The starting design is an antibody Fv modelled against the bacterial large ribosomal subunit protein uL29, where it sits across a mostly helical surface and an adjoining loop. None of these binders has been made or tested, so every structure and outcome is a computed prediction.

Target: MKTKEMRDMTNAELDQRLAELKGELFNLRFQLATGQLENPLRIRNVRKDIARAKTIIRENELKQARA

Starting design: VH: EVQLVQSGAEVKKPGESLKISCKGSGYTFTNYLIGWVRQMPGKGLEWMGDIVFRMSFPTYSEKFKVQVTISADKSISTAYLQWSSLKASDTAMYYCAREGYSKGSGPVFYIDYWGQGTLVTVSS VL: DIVMTQTPLSLSVTPGQPASISCRSSQSLLDSNGNNRLHWYLQKPGQSPQLLIYKASTRASGVPDRFSGSGSGTDFTLKISRVEAEDVGVYYCSQKLDLPYTFGQGTKVEIK

Modelled complex:
């Protein structure tokens, strides 16, 4: 998911997406450990998306505090 | 019998590098994660990070991400925790830990075996 | 970060009496498969930690049945039905739901 798509989401939507990404990260780490996943690239991408979502939530909170 | 044997105690000065080890035996080492846990003197336990041993793929707690490097050598069933420049605040006991998992009604990770610990003392 | 809060932080128990330790998390530890990703460890004096209970209520191999875990979601309890001298040490709860994985502050159990 691109950063622009996340910026069009509400914080409630981002919180739900963040929970989904965290669940996916757990499952991917399990798959990597057990040999069901051969490439960690997906894990790196999911971690990046988690970081992006957290950043946008923080920015939206700061915008609301100023308004 | 599952065993995690860590390298011996270290006494270092600030600014020095250090690499401590954790050698696993009694299980298929590549099928597990090895984590590192810090215990500062008189304090509780802190998860530092772990490594997917099969792929030498580390994951870090954000607190420790720039302070240490976690690595592995599959050929000798050994995981490592490494500092490039030690600080006095790095004085602590460091445990390696095997992260086991259940296969039942969904995967759950938990630490099932711990190494004996490596005491690292950093003082001028 | 998920904050794990243990109470009490210290407990002094007469041998043979029950003990109870509470662990509360800042968010639910129940996963989508119905598993609580909450685990209990004991660190005896001068030793490494050891696993007691995983998934809130399952005893690890070799752990006596006087140890039991209960609870779900955000509230968890470790009970020792009759405390023995060998049970002294620091008890930690730990979550492995979300990174970074975190521990409670520890509960020191001593014999009176």
């Amino acid at each position: 998911m691109k950063t622009k798509e996340m910026r069009d989401m509400t914080n409630a939507e981002l919180d739900q997406r963040l929970a989904e990404l965290k669940g996916e990260l757990f499952n991917l780490r399990f798959q990597l450990a057990t040999g069901q996943l051969e490439n960690p690239l997906r894990i790196r991408n999911v971690r990046k998306d988690i970081a992006r979502a957290k950043t946008i939530i923080r920015e939206n909170e700061l915008k609301q505090a100023r308004a | 019998e599952v065993q995690l044997v860590q390298s011996g105690a270290e006494v270092k000065k600030p600014g020095e590098s250090l690499k401590i080890s954790c050698k696993g035996s009694g299980y298929t080492f590549t099928n597990y994660l090895i984590g590192w846990v810090r215990q500062m003197p008189g304090k509780g336990l802190e998860w530092m990070g772990d490594i997917v041993f099969r792929m030498s793929f580390p994951t870090y707690s954000e607190k420790f991400k720039v302070q240490v490097t976690i690595s592995a050598d599959k050929s000798i069933s050994t995981a490592y925790l490494q500092w490039s420049s030690l600080k006095a605040s790095d004085t602590a006991m460091y445990y390696c830990a095997r992260e086991g998992y259940s296969k039942g009604s969904g995967p759950v990770f938990y630490i099932d075996y711990w190494g004996q610990g490596t005491l690292v003392t950093v003082s001028s | 970060d998920i904050v794990m809060t243990q109470t009490p932080l210290s407990l002094s128990v007469t041998p043979g009496q029950p003990a109870s330790i509470s662990c509360r998390s800042s968010q639910s530890l129940l996963d989508s498969n119905g598993n609580n990703r909450l685990h209990w460890y004991l660190q005896k004096p001068g030793q490494s930690p050891q696993l007691l209970i995983y998934k809130a209520s399952t005893r690890a191999s070799g752990v006596p049945d006087r140890f039991s875990g209960s609870g779900s979601g955000t509230d968890f309890t470790l009970k020792i039905s009759r405390v023995e001298a060998e049970d002294v040490g620091v008890y930690y709860c730990s979550q492995k739901l979300d990174l970074p994985y975190t521990f409670g502050q520890g509960t020191k159990v001593e014999i009176k």

The prefixes H: and L: mark the binder's heavy and light chains, and residues without a prefix belong to the target. Numbering is sequential along each chain and follows no antibody scheme.

CDR-H3 covers the target's F26 and F30, while CDR-H2 lies over L32 and reaches P40, I43, R44 and R47. Salt bridges join H:D50 to R29 and L:D98 to K22.

Trial 1. H:L33 in CDR-H1 rests against A33, and H:V108 in CDR-H3 grazes F26. What is your verdict on H:L33F with H:V108I: a help, a hindrance, or neither?

Result: A help, as predicted by the modelling, and both mutations are carried forward. H:F33 reaches R29 as well as A33, while H:I108 only brushes F26 and F30. Nearby, H:T59 gains a hydrogen bond to R29. The ring may fill the space better, though this trial cannot separate the two mutations.

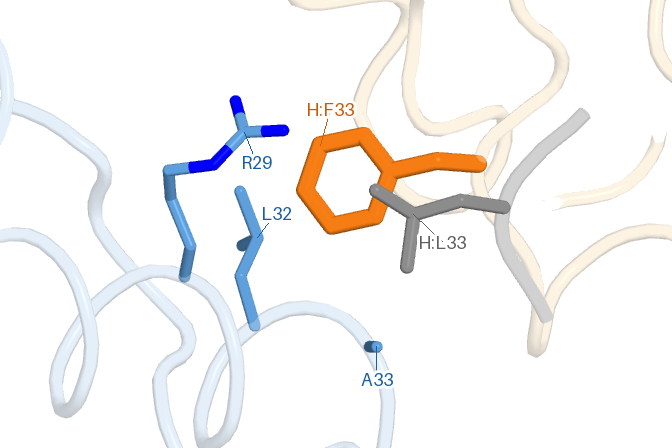
H:L33F beside R29, L32 and A33, with the old side chain gray, the new one orange and target residues blue. In every panel, a dashed line is a polar contact in that particular model; a bond that most other predictions lack is treated as absent in the text.

Trial 2. H:F33 lies against R29 and A33, and L:D98 in CDR-L3 pairs with K22. How does H:F33S with L:D98W stack up against the best design so far?

Result: Far behind it in predicted binding. The variant has no reliable placement, so its contacts are unknown. Losing the ring, losing the salt bridge or adding a bulky tryptophan could each contribute.

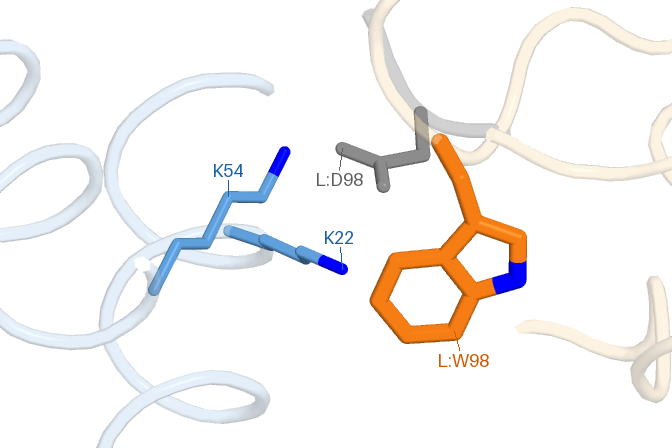
L:D98W near K22 and K54, with the variant laid onto the earlier design's pose.

Trial 3. Would H:F33V, which puts a small branched side chain in place of the ring against R29 and A33, make the binder better?

Result: Probably not; it looks worse. H:V33 only skims those residues, and the hydrogen bond from H:T59 to R29 disappears. Valine is hydrophobic but seems too short to fill the space.

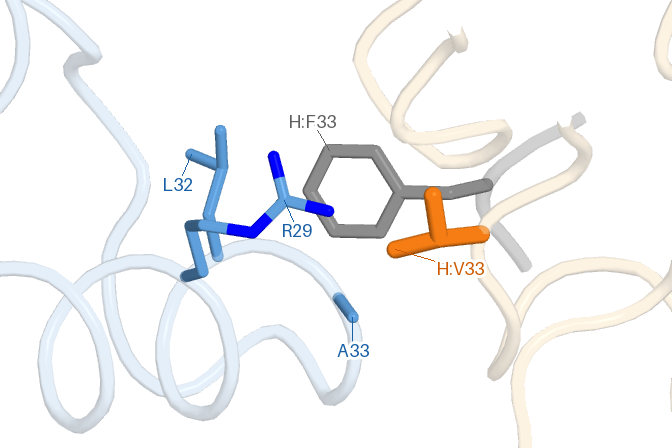
H:F33V beside R29, L32 and A33.

Trial 4. L:R37 in CDR-L1 leans on F26. Is L:R37W a help, a hindrance, or neither for binding?

Result: A predicted hindrance, with no dependable pose to inspect. An aromatic partner for F26 sounds reasonable, but a rigid indole may not fit where the flexible arginine does.

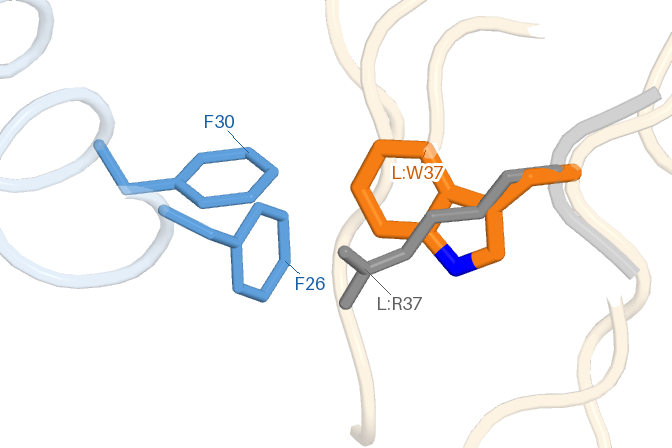
L:R37W with F26 and F30.

Trial 5. H:T59 in CDR-H2 hydrogen-bonds to R29. How does H:T59E compare with the best design so far?

Result: Far behind it in the prediction, and the binder's position becomes uncertain. Glutamate could in principle pair with arginine, but R29 already has H:D50 as a partner. Another acid here may crowd or repel it.

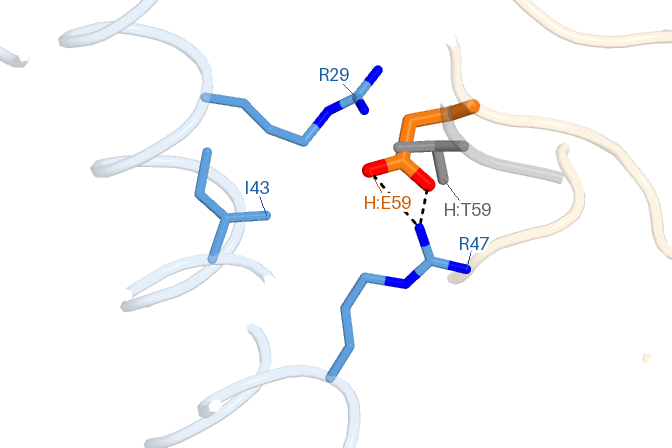
H:T59E with R29, I43 and R47.

Trial 6. Would H:F33L, returning the residue against R29 and A33 to leucine while keeping H:I108, improve the binder?

Result: Probably not; it looks worse. H:L33 makes only glancing contact with both, and H:M55 loses P40. This variant isolates position 33 and supports a benefit from the phenylalanine itself, probably because its broad face covers more of R29.

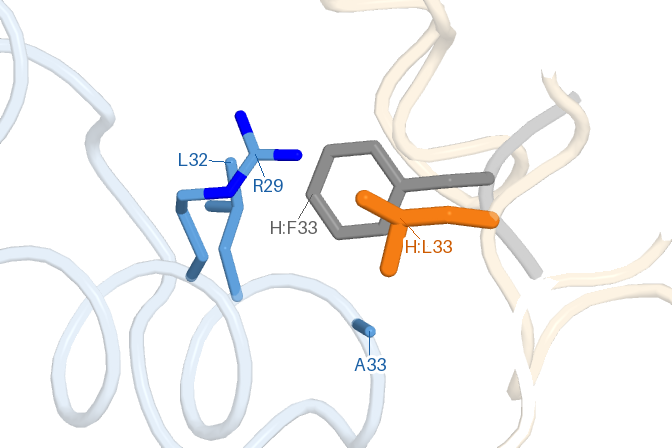
H:F33L beside R29, L32 and A33.

Trial 7. H:F57 in CDR-H2 nestles among L32, P40, I43 and R44. What is your verdict on H:F57W: a help, a hindrance, or neither?

Result: Neither, really; predicted binding is about the same, and H:F57 stays. H:W57 keeps only P40, while H:R54 picks up L32 and H:K103 picks up T34. Those gains may offset a poorer fit of the larger ring.

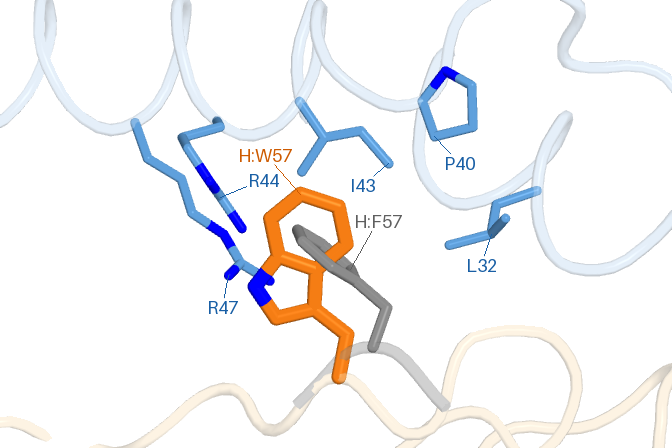
H:F57W among L32, P40, I43, R44 and R47.

Trial 8. L:L97 in CDR-L3 makes no consistent contact with the target. How does L:L97Y stack up against the best design so far?

Result: Ahead of it in predicted binding, so the mutation is kept. L:Y97 merely grazes F26, and the contacts do not explain the gain.

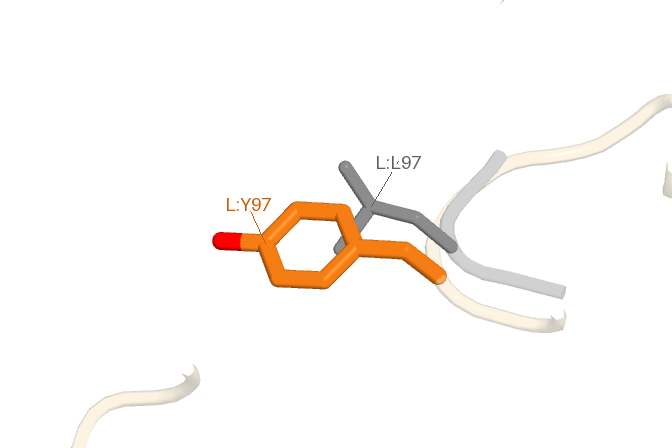
L:L97Y, with no target residue close enough to draw.

Trial 9. H:F57 now touches P40, I43, R44 and R47, and H:T59 hydrogen-bonds to R29 and R47. Would H:F57N with H:T59W make the binder better?

Result: Probably not; it looks worse. H:N57 has no lasting hold on the target, and H:W59 rests on R47 without either hydrogen bond. The new ring apparently cannot replace what the two old side chains provide.

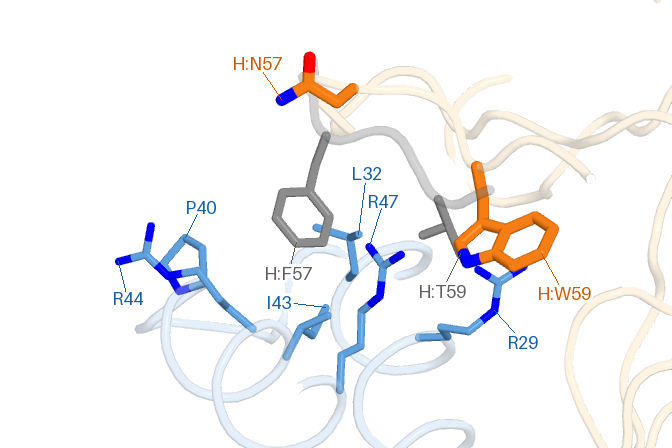
H:F57N and H:T59W with R29, L32, P40, I43, R44 and R47.

Trial 10. In CDR-H1, H:N31 brushes A33, and H:F33 covers R29 and A33. Is H:N31W with H:F33D a help, a hindrance, or neither?

Result: A large predicted hindrance, and no trustworthy pose emerges. Aspartate removes the ring's packing surface and is costly to bury, although the tryptophan may share the blame.

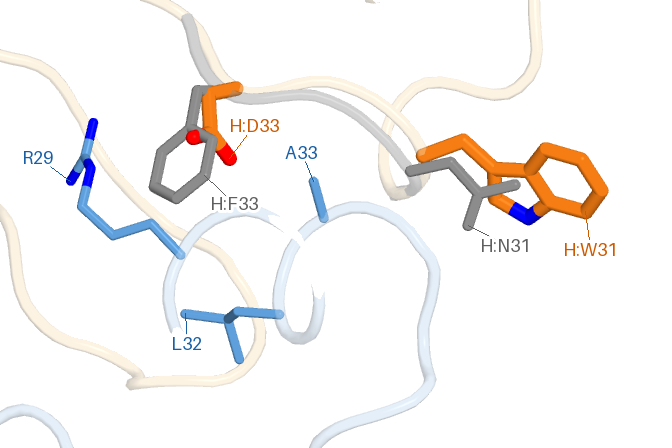
H:F33D and H:N31W near R29, L32 and A33, with the variant laid onto the earlier design's pose.

Trial 11. H:F33 meets R29 and A33, while H:F57 meets P40, I43, R44 and R47. Where does H:F33E with H:F57M stand against the best design so far?

Result: Far behind it in computed binding. H:E33 forms a salt bridge with R29, but H:D50 and H:T59 lose their bonds to that arginine, and H:M57 keeps only P40 and I43. The new salt bridge seems to displace existing interactions, though the loss cannot be assigned to either mutation alone.

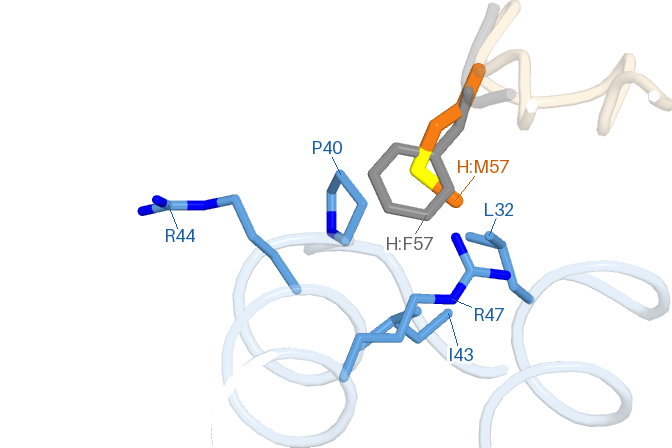
H:F57M among L32, P40, I43, R44 and R47.

Trial 12. H:M55 in CDR-H2 lies along L32 and the target's loop residues E38, N39 and P40. Would H:M55R improve the binder?

Result: Probably not; it looks worse. H:R55 keeps L32 and hydrogen-bonds to the backbone of E38, but gives up its packing against the loop. That surface appears to suit an uncharged, pliable side chain better.

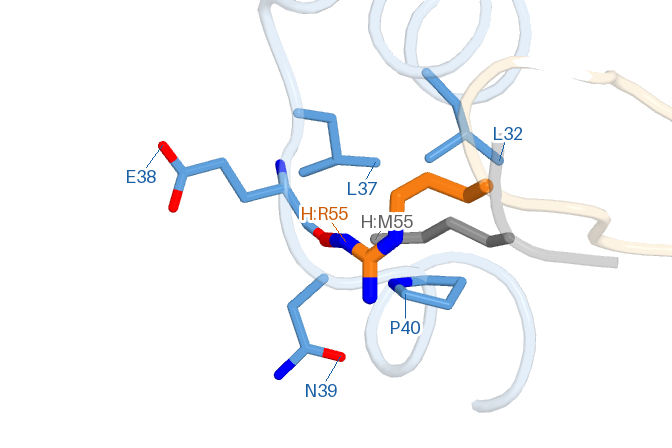
H:M55R with L32, L37, E38, N39 and P40.

Trial 13. H:F33 sits on R29 and A33, and H:M55 spans L32 and E38 through P40. What is your verdict on H:F33L with H:M55K: a help, a hindrance, or neither?

Result: A hindrance in the prediction. H:K55 forms a salt bridge with E38 but loses N39 and P40, and H:L33 hardly reaches its partners. Leucine alone already does worse, so the lysine's own effect is unclear; its salt bridge does not rescue the pair.

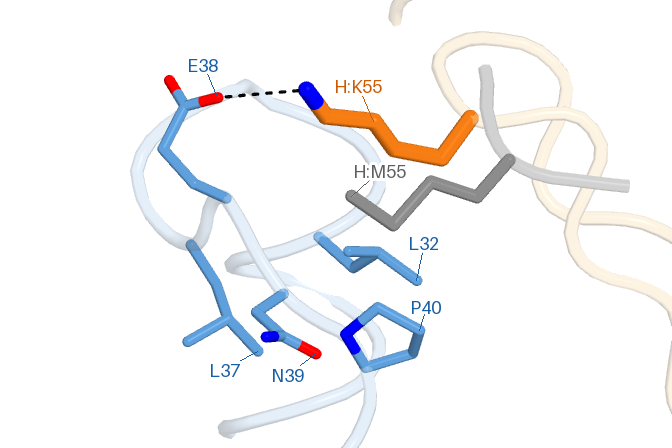
H:M55K with L32, L37, E38, N39 and P40.

Trial 14. L:K96 in CDR-L3 lightly touches F26. How does L:K96G stack up against the best design so far?

Result: Ahead of it in predicted binding, and the mutation is carried forward. L:G96 still only grazes F26, but L:Y97 gains K22, H:V52 gains A33 and H:P107 gains N27, while H:F57 and H:T59 let go of R47. The benefit may be indirect, with glycine letting the loop settle differently.

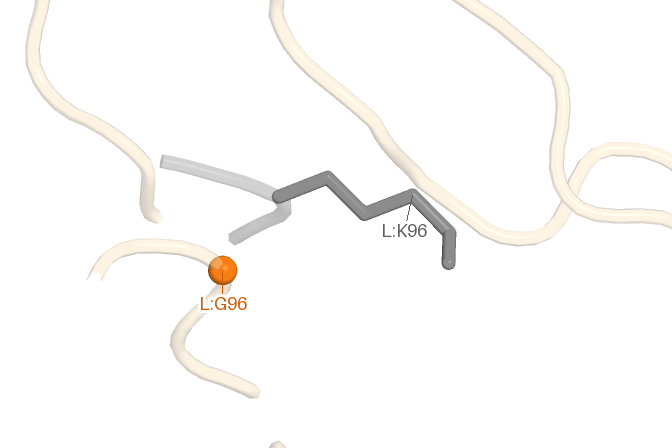
L:K96G, with no target residue near enough to draw.

Trial 15. L:L99 in CDR-L3 presses against F26 and R29. Would L:L99N make the binder better?

Result: Probably not; it looks far worse. L:N99 leaves both and only brushes K54, and L:Y101 also loses F26. Asparagine is close to leucine in size, which suggests that this spot needs hydrophobic character.

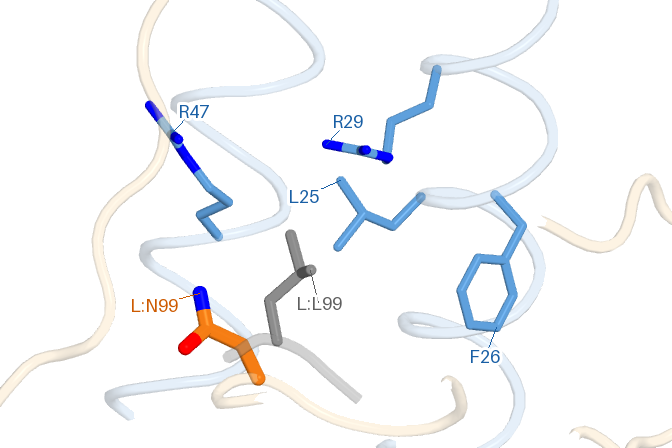
L:L99N with L25, F26, R29 and R47.

Trial 16. H:N31 in CDR-H1 just reaches A33. Is H:N31V a help, a hindrance, or neither?

Result: Neither, really, in the prediction, so H:N31 stays. H:V31 skims A33 and T34, and H:R54 shifts its backbone hydrogen bonding from A33 to L32 and L37. Position 31 seems peripheral enough to tolerate this modest swap.

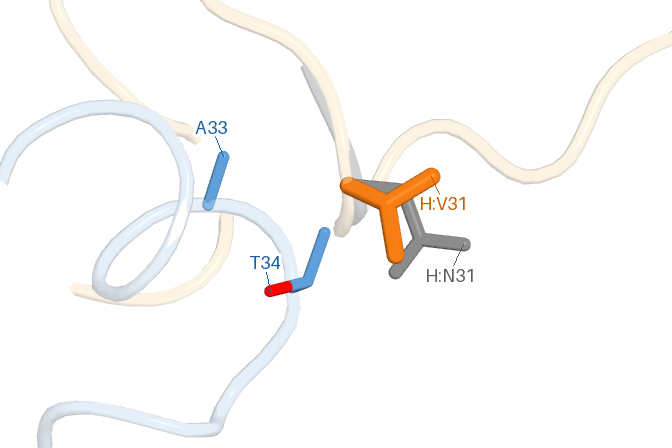
H:N31V beside A33 and T34.

Trial 17. H:F33 contacts R29 and A33, and L:Y101 in CDR-L3 rests on F26. How does H:F33P with L:Y101F compare with the best design so far?

Result: Far behind it in predicted binding. H:P33 keeps A33 but loses R29, and H:F57 slips off L32 and P40, while L:F101 still meets F26. Proline lacks the aromatic face and may distort the backbone, but a role for the missing tyrosine hydroxyl cannot be excluded.

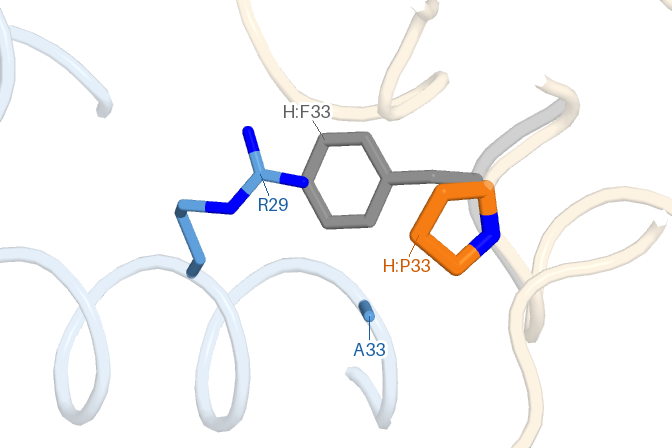
H:F33P beside R29 and A33.

The best design overall is the one from trial 14, carrying H:L33F, H:V108I, L:K96G and L:L97Y. It is predicted to bind far better than the starting design, and its interface is modelled with confidence.

Final design: VH: EVQLVQSGAEVKKPGESLKISCKGSGYTFTNYFIGWVRQMPGKGLEWMGDIVFRMSFPTYSEKFKVQVTISADKSISTAYLQWSSLKASDTAMYYCAREGYSKGSGPIFYIDYWGQGTLVTVSS VL: DIVMTQTPLSLSVTPGQPASISCRSSQSLLDSNGNNRLHWYLQKPGQSPQLLIYKASTRASGVPDRFSGSGSGTDFTLKISRVEAEDVGVYYCSQGYDLPYTFGQGTKVEIK

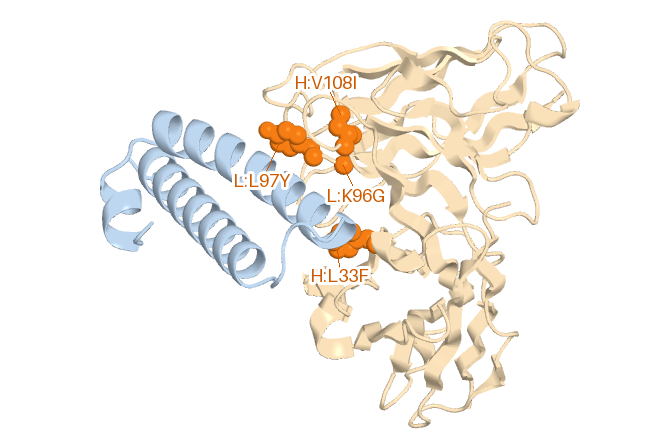
The whole final complex, with the target pale blue, the binder pale orange and the side chains that differ from the start as orange spheres.

The predictions favor a binder that surrounds the target's R29 with both packing and polar partners. In the final model, H:D50 and H:E99 form salt bridges with it, H:T59 adds a hydrogen bond, and H:F33, H:F109 and L:L99 lie against it. Phenylalanine is the best residue tried at H:33, ahead of leucine and valine in direct comparisons.

Around that center, the predictions favor hydrophobic cover. H:Y101, H:P107, H:F109, L:L99 and L:Y101 share the F26 and F30 patch, and leucine does far better than asparagine at L:99. Toward L32 and P40, methionine suits H:55 and an aromatic ring suits H:57, where tryptophan offers no advantage over phenylalanine. In CDR-L3, the acidic L:D98 pairs with K22 and K54, and glycine at L:96 and tyrosine at L:97 are preferred for reasons that may be indirect. The separate value of H:I108 is unknown.

The predictions argue against shrinking H:F33, making L:L99 polar, placing glutamate at H:59 or putting tryptophan at L:37. They also discourage trading packing for charge: the variants that gain a salt bridge or hydrogen bond this way at H:33 or H:55 all fall behind.